Substitutions in a minibinder against Ehrlichia chaffeensis ribosomal protein uL18

The starting design was a helical minibinder of 84 residues, and modelling could not settle how it sat on its target, the large ribosomal subunit protein uL18 of Ehrlichia chaffeensis.

Target sequence: MVYNCGTRLERRKKRVRLKLKRNSSLLRLSIFKSNRHFYVQLIDDKCGRTFASASTLEREVVALTNRRVNSDSVKIVAKLMSDRLNKLDNCKKFIFDRGLYKYTGIVSEFANELRSYGFEF

Starting binder: PTPRELAREMYRLMRAEPEYPQEYFMAFMRRYQLMFTDDQIDHLMELFGELRYAYEAGDMDRYYAILDDIKNAMIRYLRLAAAQ

Structure prediction before any mutation:
């Protein structure tokens, strides 16, 4: 039997990646939040790979915050992300992708805390 | 592809690469979060948290069961969004 689904599947993967891409050569610092979760990742839109991520889902963070999303929890996520970003060579400047969230509240607190560690976006 | 087809593709990729499933799950959630209510988002994120714990504990039977629950919840929530 001829296996003909690979090209269609690859086009579907490409469309998902295209919707996640931005028109820039800089890596994109992307956030996702809900009432009980906050997640950040550094994405290379050209290849679709995540180079670093941090979230309130992680065991260390859950133990400290019990999956609550507030000022304290996003500062913890910012510190964790800072530590991970420092392991990457020459990774200090990004595009900030707040998605559909306003730059207020915990989004701005996360961003300001991460900037305090020397990152530019 | 429809969001349902993408959810199934995410499921296949996460099943094949269980060490780091967050790329596929979070990319899907970021792209399609507007199709879900806040309660549905919280439910999916709790399931994903449990998925990570099962993987870290080496409980792969539980890992695959939770992954199936995530897939089914995503498909159910997408159907509810389409029926609005």
């Amino acid at each position: 039997m001829v296996y003909n689904c690979g090209t269609r599947l690859e086009r579907r993967k490409k469309r998902v990646r295209l919707k996640l891409k931005r028109n820039s050569s800089l890596l994109r610092l992307s956030i996702f939040k809900s009432n009980r979760h906050f997640y950040v990742q550094l994405i290379d839109d050209k290849c679709g790979r995540t180079f670093a991520s941090a979230s309130t889902l992680e065991r260390e963070v859950v133990a400290l915050t019990n999956r609550r999303v507030n000022s304290d929890s996003v500062k913890i996520v910012a510190k964790l992300m800072s530590d991970r970003l420092n392991k990457l060579d020459n990774c200090k400047k990004f595009i900030f992708d707040r998605g559909l969230y306003k730059y207020t509240g915990i989004v701005s607190e996360f961003a300001n805390e991460l900037r305090s560690y020397g990152f530019e976006f | 592809p429809t969001p349902r087809e993408l959810a199934r593709e995410m499921y296949r990729l996460m099943r094949a690469e269980p060490e780091y499933p967050q790329e596929y799950f979070m990319a899907f959630m970021r792209r399609y979060q507007l199709m879900f209510t806040d309660d549905q988002i919280d439910h999916l994120m709790e399931l994903f948290g449990e998925l990570r714990y099962a993987y870290e504990a080496g409980d792969m039977d539980r890992y695959y069961a939770i992954l199936d629950d995530i897939k089914n919840a995503m498909i159910r929530y997408l159907r509810l969004a389409a029926a609005q």

No experiments stand behind the structures or binding outcomes here; all are computed predictions. Each mutant was built on, and compared with, the best design up to that point, called the template.

1. Following R12Y, predicted affinity for the target decreased relative to the starting design. The substitution replaced a positive charge in binder helix 1 with an aromatic ring. Neither version had a reliable placement, so contacts could not explain the drop, and the start remained the template.

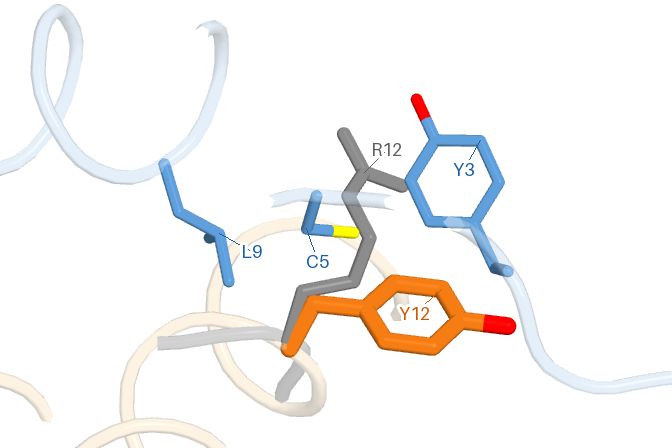
R12Y near target Tyr3, Cys5 and Leu9, with the old binder laid onto the new pose, the old side chain gray, the new one orange and target residues blue. Throughout, dashed lines are the polar contacts of just the one model drawn; some don't hold up in repeat predictions, and the text doesn't count them.

2. The predicted binding verdict on G49Y was a large improvement. With Gly49 in helix 3 the binder had no definite position, whereas Tyr49 lay against target Tyr39, Ser55, Leu57 and Glu58. The ring probably supplied an anchor on this partly hydrophobic patch, and replacing glycine may also have steadied the helix. This mutant became the template.

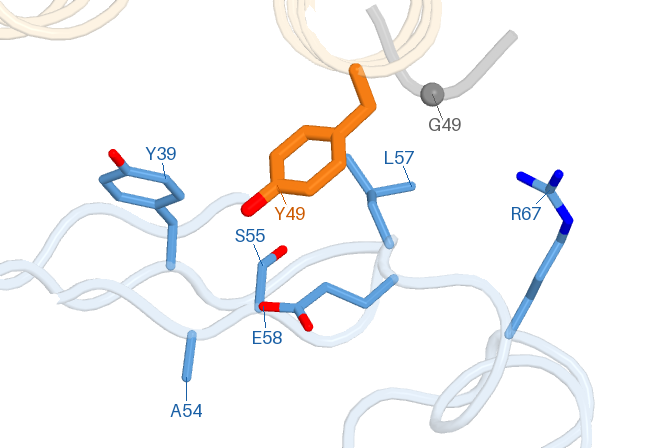
G49Y with target Tyr39, Ser55, Leu57 and Glu58.

3. The computed effect of Q33K+D38Q+E46T on binding was a large reduction. In the template, Gln33 of helix 2 touched target Phe32 and hydrogen-bonded to target Tyr101. On helix 3, Asp38 hydrogen-bonded to target Asn35 and Glu46 formed a salt bridge with target Arg67. The mutant could no longer be placed reliably. Removing two acids and adding a lysine plausibly suited this basic surface poorly, though no single substitution could be blamed.

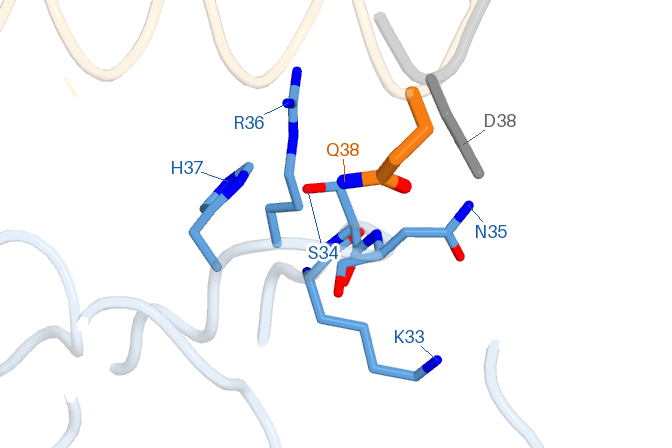
D38Q beside target Ser34, Asn35 and Arg36, with the mutant laid onto the earlier design's pose.

4. Engineered into the template, M26F tightened predicted binding. Both Met26 and Phe26, in helix 2, rested against target Phe32 and Tyr39, so a rigid ring probably fitted this aromatic pair better than a flexible chain. Helix 3 also changed partners: binder Asp42 and Glu46 gained contact with target His37, while binder Asp39 and Asp42 lost salt bridges to target Arg36. Phe26 was carried forward.

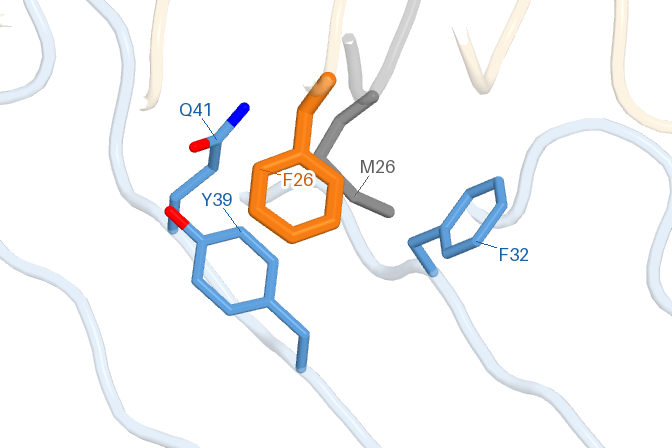
M26F with target Phe32, Tyr39 and Gln41.

5. Modelled affinity after F26V fell far below that of the template. Val26 still reached target Tyr39 but lost Phe32. The binder shifted, its Gln22 left target Thr50, and new contacts with target Lys13 and Lys19 did not compensate. Valine was probably too short to span both rings, and its branched shape is also less comfortable in a helix.

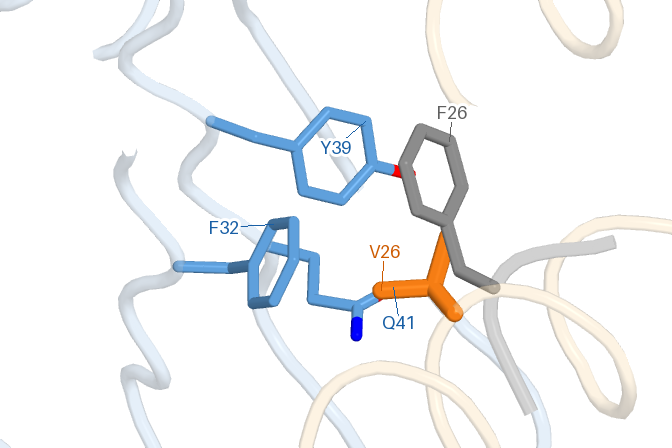
F26V with target Phe32, Tyr39 and Gln41.

6. For Y20F+Q22S+R30L, the verdict was much worse predicted binding. Loop residue Tyr20 had leaned on target Arg49, but Phe20 found no lasting partner. Gln22 in helix 2 had rested on target Thr50, while Ser22 only grazed Thr50 and Gln41. Arg30, in the same helix, had formed a salt bridge with target Asp97 and hydrogen bonds to Ser30 and the Ile31 backbone; Leu30 kept only the contact with target Phe32. The pose moved too. Losing that polar network was a likely cost, but it could not be separated from the other changes.

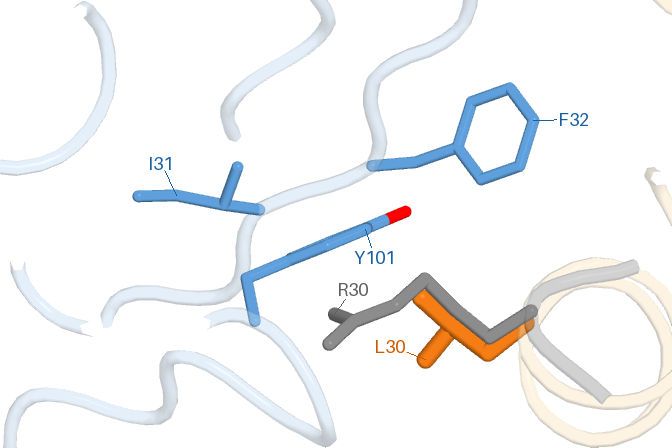
R30L with target Ile31, Phe32 and Tyr101, the old binder laid onto the new pose.

7. Judged against the template, the effect of D38S was a large reduction in expected binding. Asp38, early in helix 3, had pressed against target Asn35 and hydrogen-bonded to it. Ser38 hardly reached that residue, and binder Gln22 also lost target Thr50. Serine probably lacked the length for this loop, and the lost negative charge may have mattered as well.

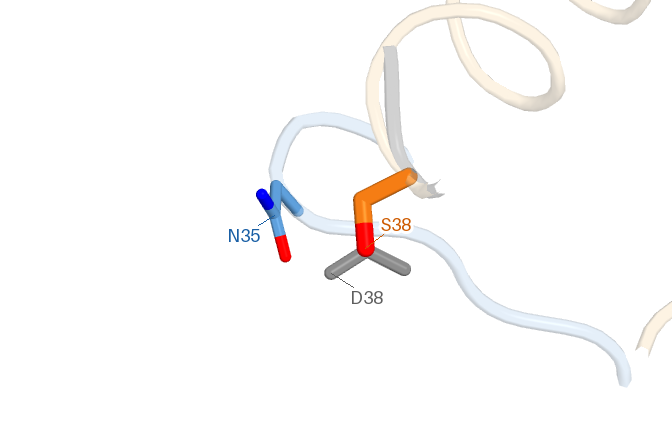
D38S with target Asn35, the old binder laid onto the new pose.

8. Introduced into the template, Y20R strengthened modelled binding. Like the tyrosine, Arg20 lay against target Arg49, but it brought a positive charge close to both that residue and target Lys13, which would ordinarily be unfavorable. A new salt bridge from binder Glu17 to target Lys13 may have helped, although the contacts did not fully explain the gain. Arg20 joined the template.

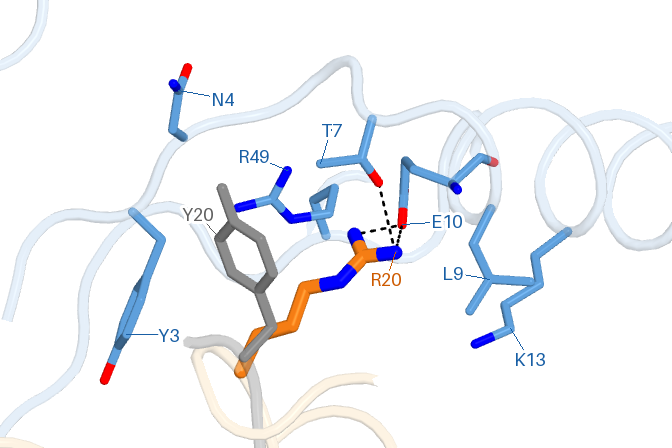
Y20R with target Glu10, Lys13 and Arg49 among the surrounding residues.

9. With E56D, predicted affinity dropped below the template's. Neither acid at this helix 3 position kept a stable contact with the target, though binder Glu23 lost its packing against target Thr50. Aspartate's weaker preference for helices was a possible cause; the contacts at position 56 offered none.

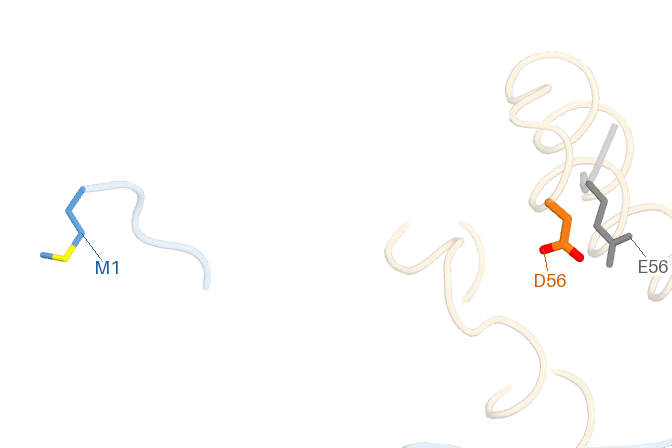
E56D with target Met1.

10. The computed verdict on F26M was that binding worsened. Met26 still touched target Phe32 and Tyr39, but the binder moved. Its Met45 traded target His37 for Tyr39, its Asp42 regained the salt bridge to target Arg36, and its Glu17 and Ile41 lost target Lys13 and Ser34, respectively. This reversal agreed with mutant 4 in favoring a ring at position 26, and Phe26 stayed.

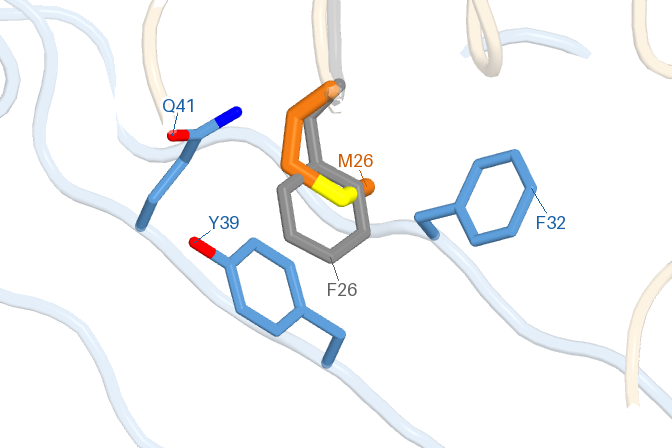
F26M with target Phe32, Tyr39 and Gln41, the old binder laid onto the new pose.

11. The effect of I41K on predicted binding was roughly neutral. Lys41 in helix 3 lay on target Phe32 and Ser34 as isoleucine had, presumably using the hydrocarbon part of its side chain. Binder Asp42 gained a hydrogen bond to the target Arg36 backbone, while binder Asp38 lost its bond to target Asn35. The template was unchanged.

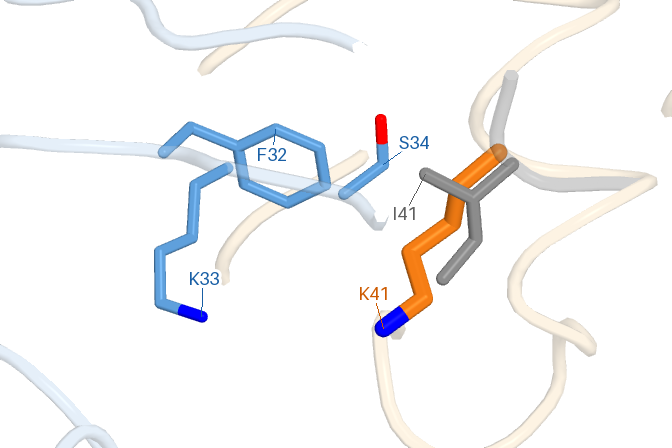
I41K with target Phe32, Lys33 and Ser34.

12. Built into the template, Q22V greatly loosened predicted binding. Gln22 had contacted target Thr50, whereas Val22 met target Tyr39 in a shifted pose. Salt bridges from binder Glu17 to target Lys13 and from binder Glu23 to target Arg49 disappeared. The longer, polar glutamine seemed to help hold this end of helix 2 in place, a reading also consistent with the serine in mutant 6.

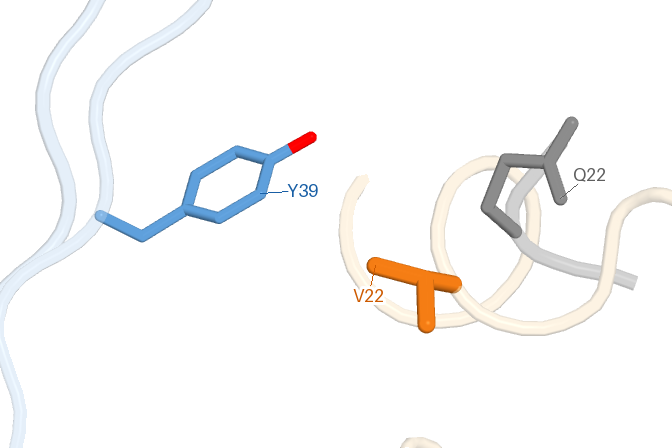
Q22V with target Tyr39, the old binder laid onto the new pose.

13. Following E23D+D38E+I41K, computed affinity rose above the template's. In helix 2, Asp23 gave up the glutamate's salt bridge to target Arg49 but still touched that residue, kept the hydrogen bond to the target Thr50 backbone and added one to its side chain. Glu38 bonded to the backbone of target Asn35, where Asp38 had used the side chain, and Lys41 retained target Phe32 and Ser34. As the pose adjusted, binder Asp42 gained a bond to the target Arg36 backbone and binder Glu17 lost its bridge to target Lys13. Since I41K alone was about neutral, the gain probably involved the acid swaps or the combination. All three were carried forward.

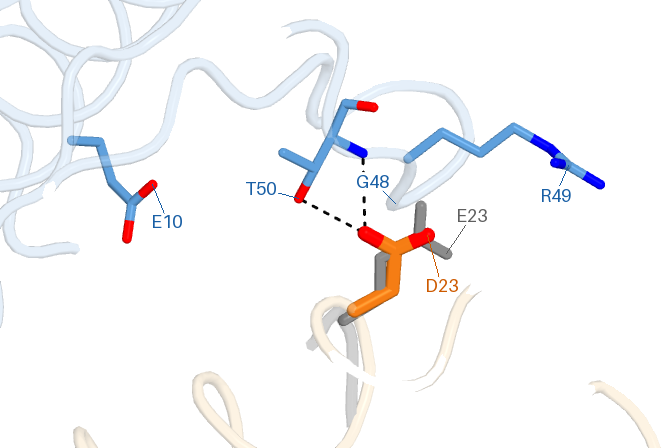
E23D with target Glu10, Gly48, Arg49 and Thr50.

14. The verdict for D42L was weaker modelled binding. Asp42 in helix 3 had hydrogen-bonded to target Ser34 and the Arg36 backbone while touching Arg36 and His37. Leucine's side chain cannot make those bonds, and it kept only the contact with Arg36. The binder also shifted, so that its Arg30 left target Ser30, Ile31 and Phe32 and bonded to Gln41. The aspartate therefore appeared to help position both contacting helices.

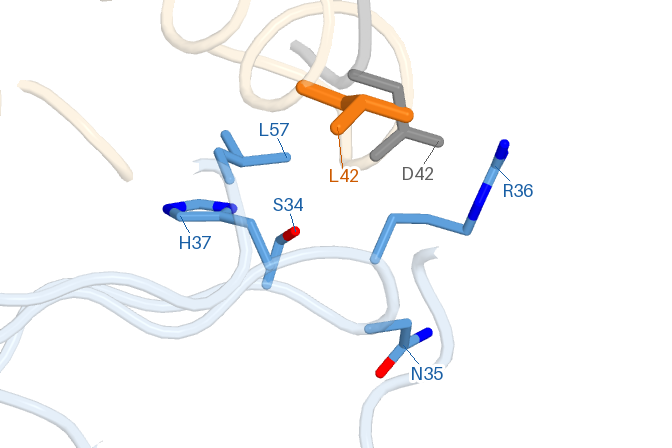
D42L with target Ser34, Asn35, Arg36 and His37.

15. Against the template, the predicted effect of E46D+Y53R+K71Y was reduced binding. Asp46 kept the hydrogen bond to target His37 and added a salt bridge to Arg36, but lost the glutamate's packing on His37. Further along helix 3, Tyr53 had lain against target Arg59 and bonded to its backbone, whereas Arg53 bonded only to the target Leu57 backbone. Position 71 in helix 4 had no persistent target contact in either form. Binder Tyr49 also lost target Tyr39, so poorer packing along helix 3 was a plausible cause, though no substitution was tested alone.

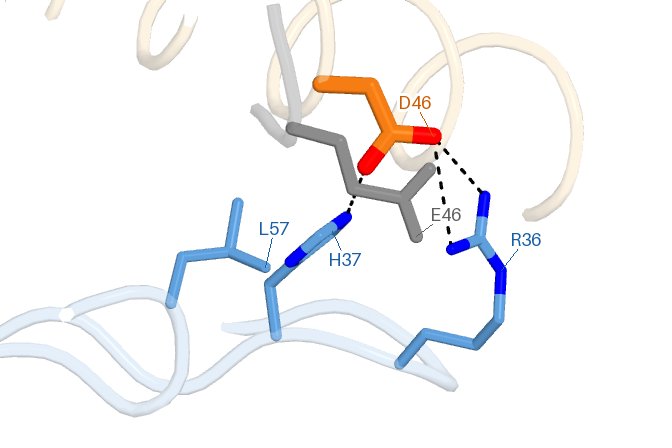
E46D with target Arg36, His37 and Leu57.

16. Placed in the template, K41N+D42L+Y49R sharply loosened expected binding, and no dependable pose remained. These helix 3 substitutions replaced Lys41 on target Phe32 and Ser34, Asp42 with its hydrogen bonds around target Ser34 and Arg36, and the Tyr49 ring on target Tyr39 and Leu57. D42L had already been unfavorable alone. Losing the aromatic anchor probably added to the damage, but the share of each change was unknown.

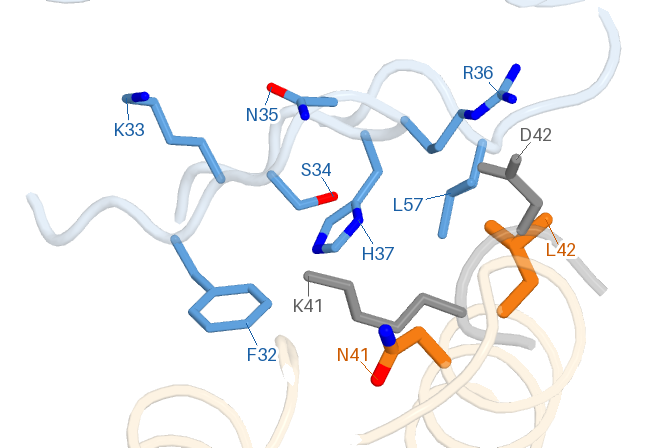
D42L and K41N with target Phe32, Ser34, Arg36 and His37.

The best design overall was mutant 13, which carried Y20R+E23D+M26F+D38E+I41K+G49Y relative to the start. Its predicted binding was far better than the starting design's, and its interface was modelled with confidence.

Final binder: PTPRELAREMYRLMRAEPERPQDYFFAFMRRYQLMFTEDQKDHLMELFYELRYAYEAGDMDRYYAILDDIKNAMIRYLRLAAAQ

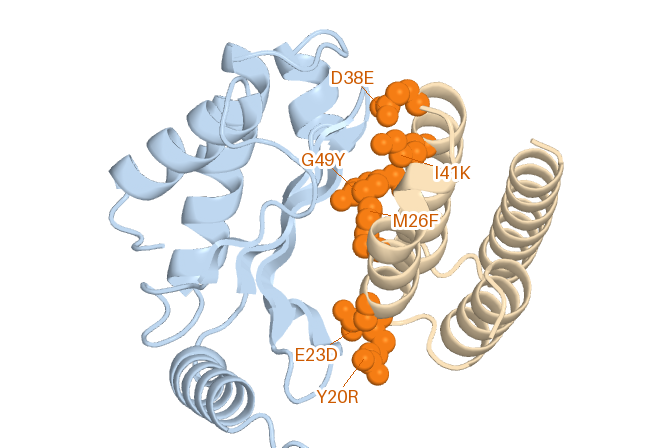
The whole final complex, with the target pale blue, the binder pale orange and side chains that differ from the start as orange spheres.

The predictions favored a binder that laid helices 2 and 3 across the target's strands and neighboring loops. The clearest preferences were for aromatic side chains: Tyr49 against target Tyr39 and Leu57, and Phe26 against target Phe32 and Tyr39. Binder Met29, Gln33 and Met45 added to the cover over target Phe32, as did position 41, where either isoleucine or lysine served.

Around that center, the predictions favored polar side chains with suitable reach: Gln22 at target Thr50, an acid at position 38 for target Asn35, and Asp42 at target Ser34 and Arg36. Arginine was preferred to tyrosine at position 20 despite nearby positive charges. Binder Asp23 at target Thr50, Arg30 at target Asp97, Glu46 at target His37 and Tyr53 at target Arg59 also belonged to the favored interface, though they were varied only in combinations. The changes to avoid, by these predictions, were valine or methionine at 26, short side chains at 22, glycine at 49, serine at 38, leucine at 42 and probably the removal of several acids facing this basic target. Even substitutions without an established contact, R12Y and E56D, carried a predicted cost.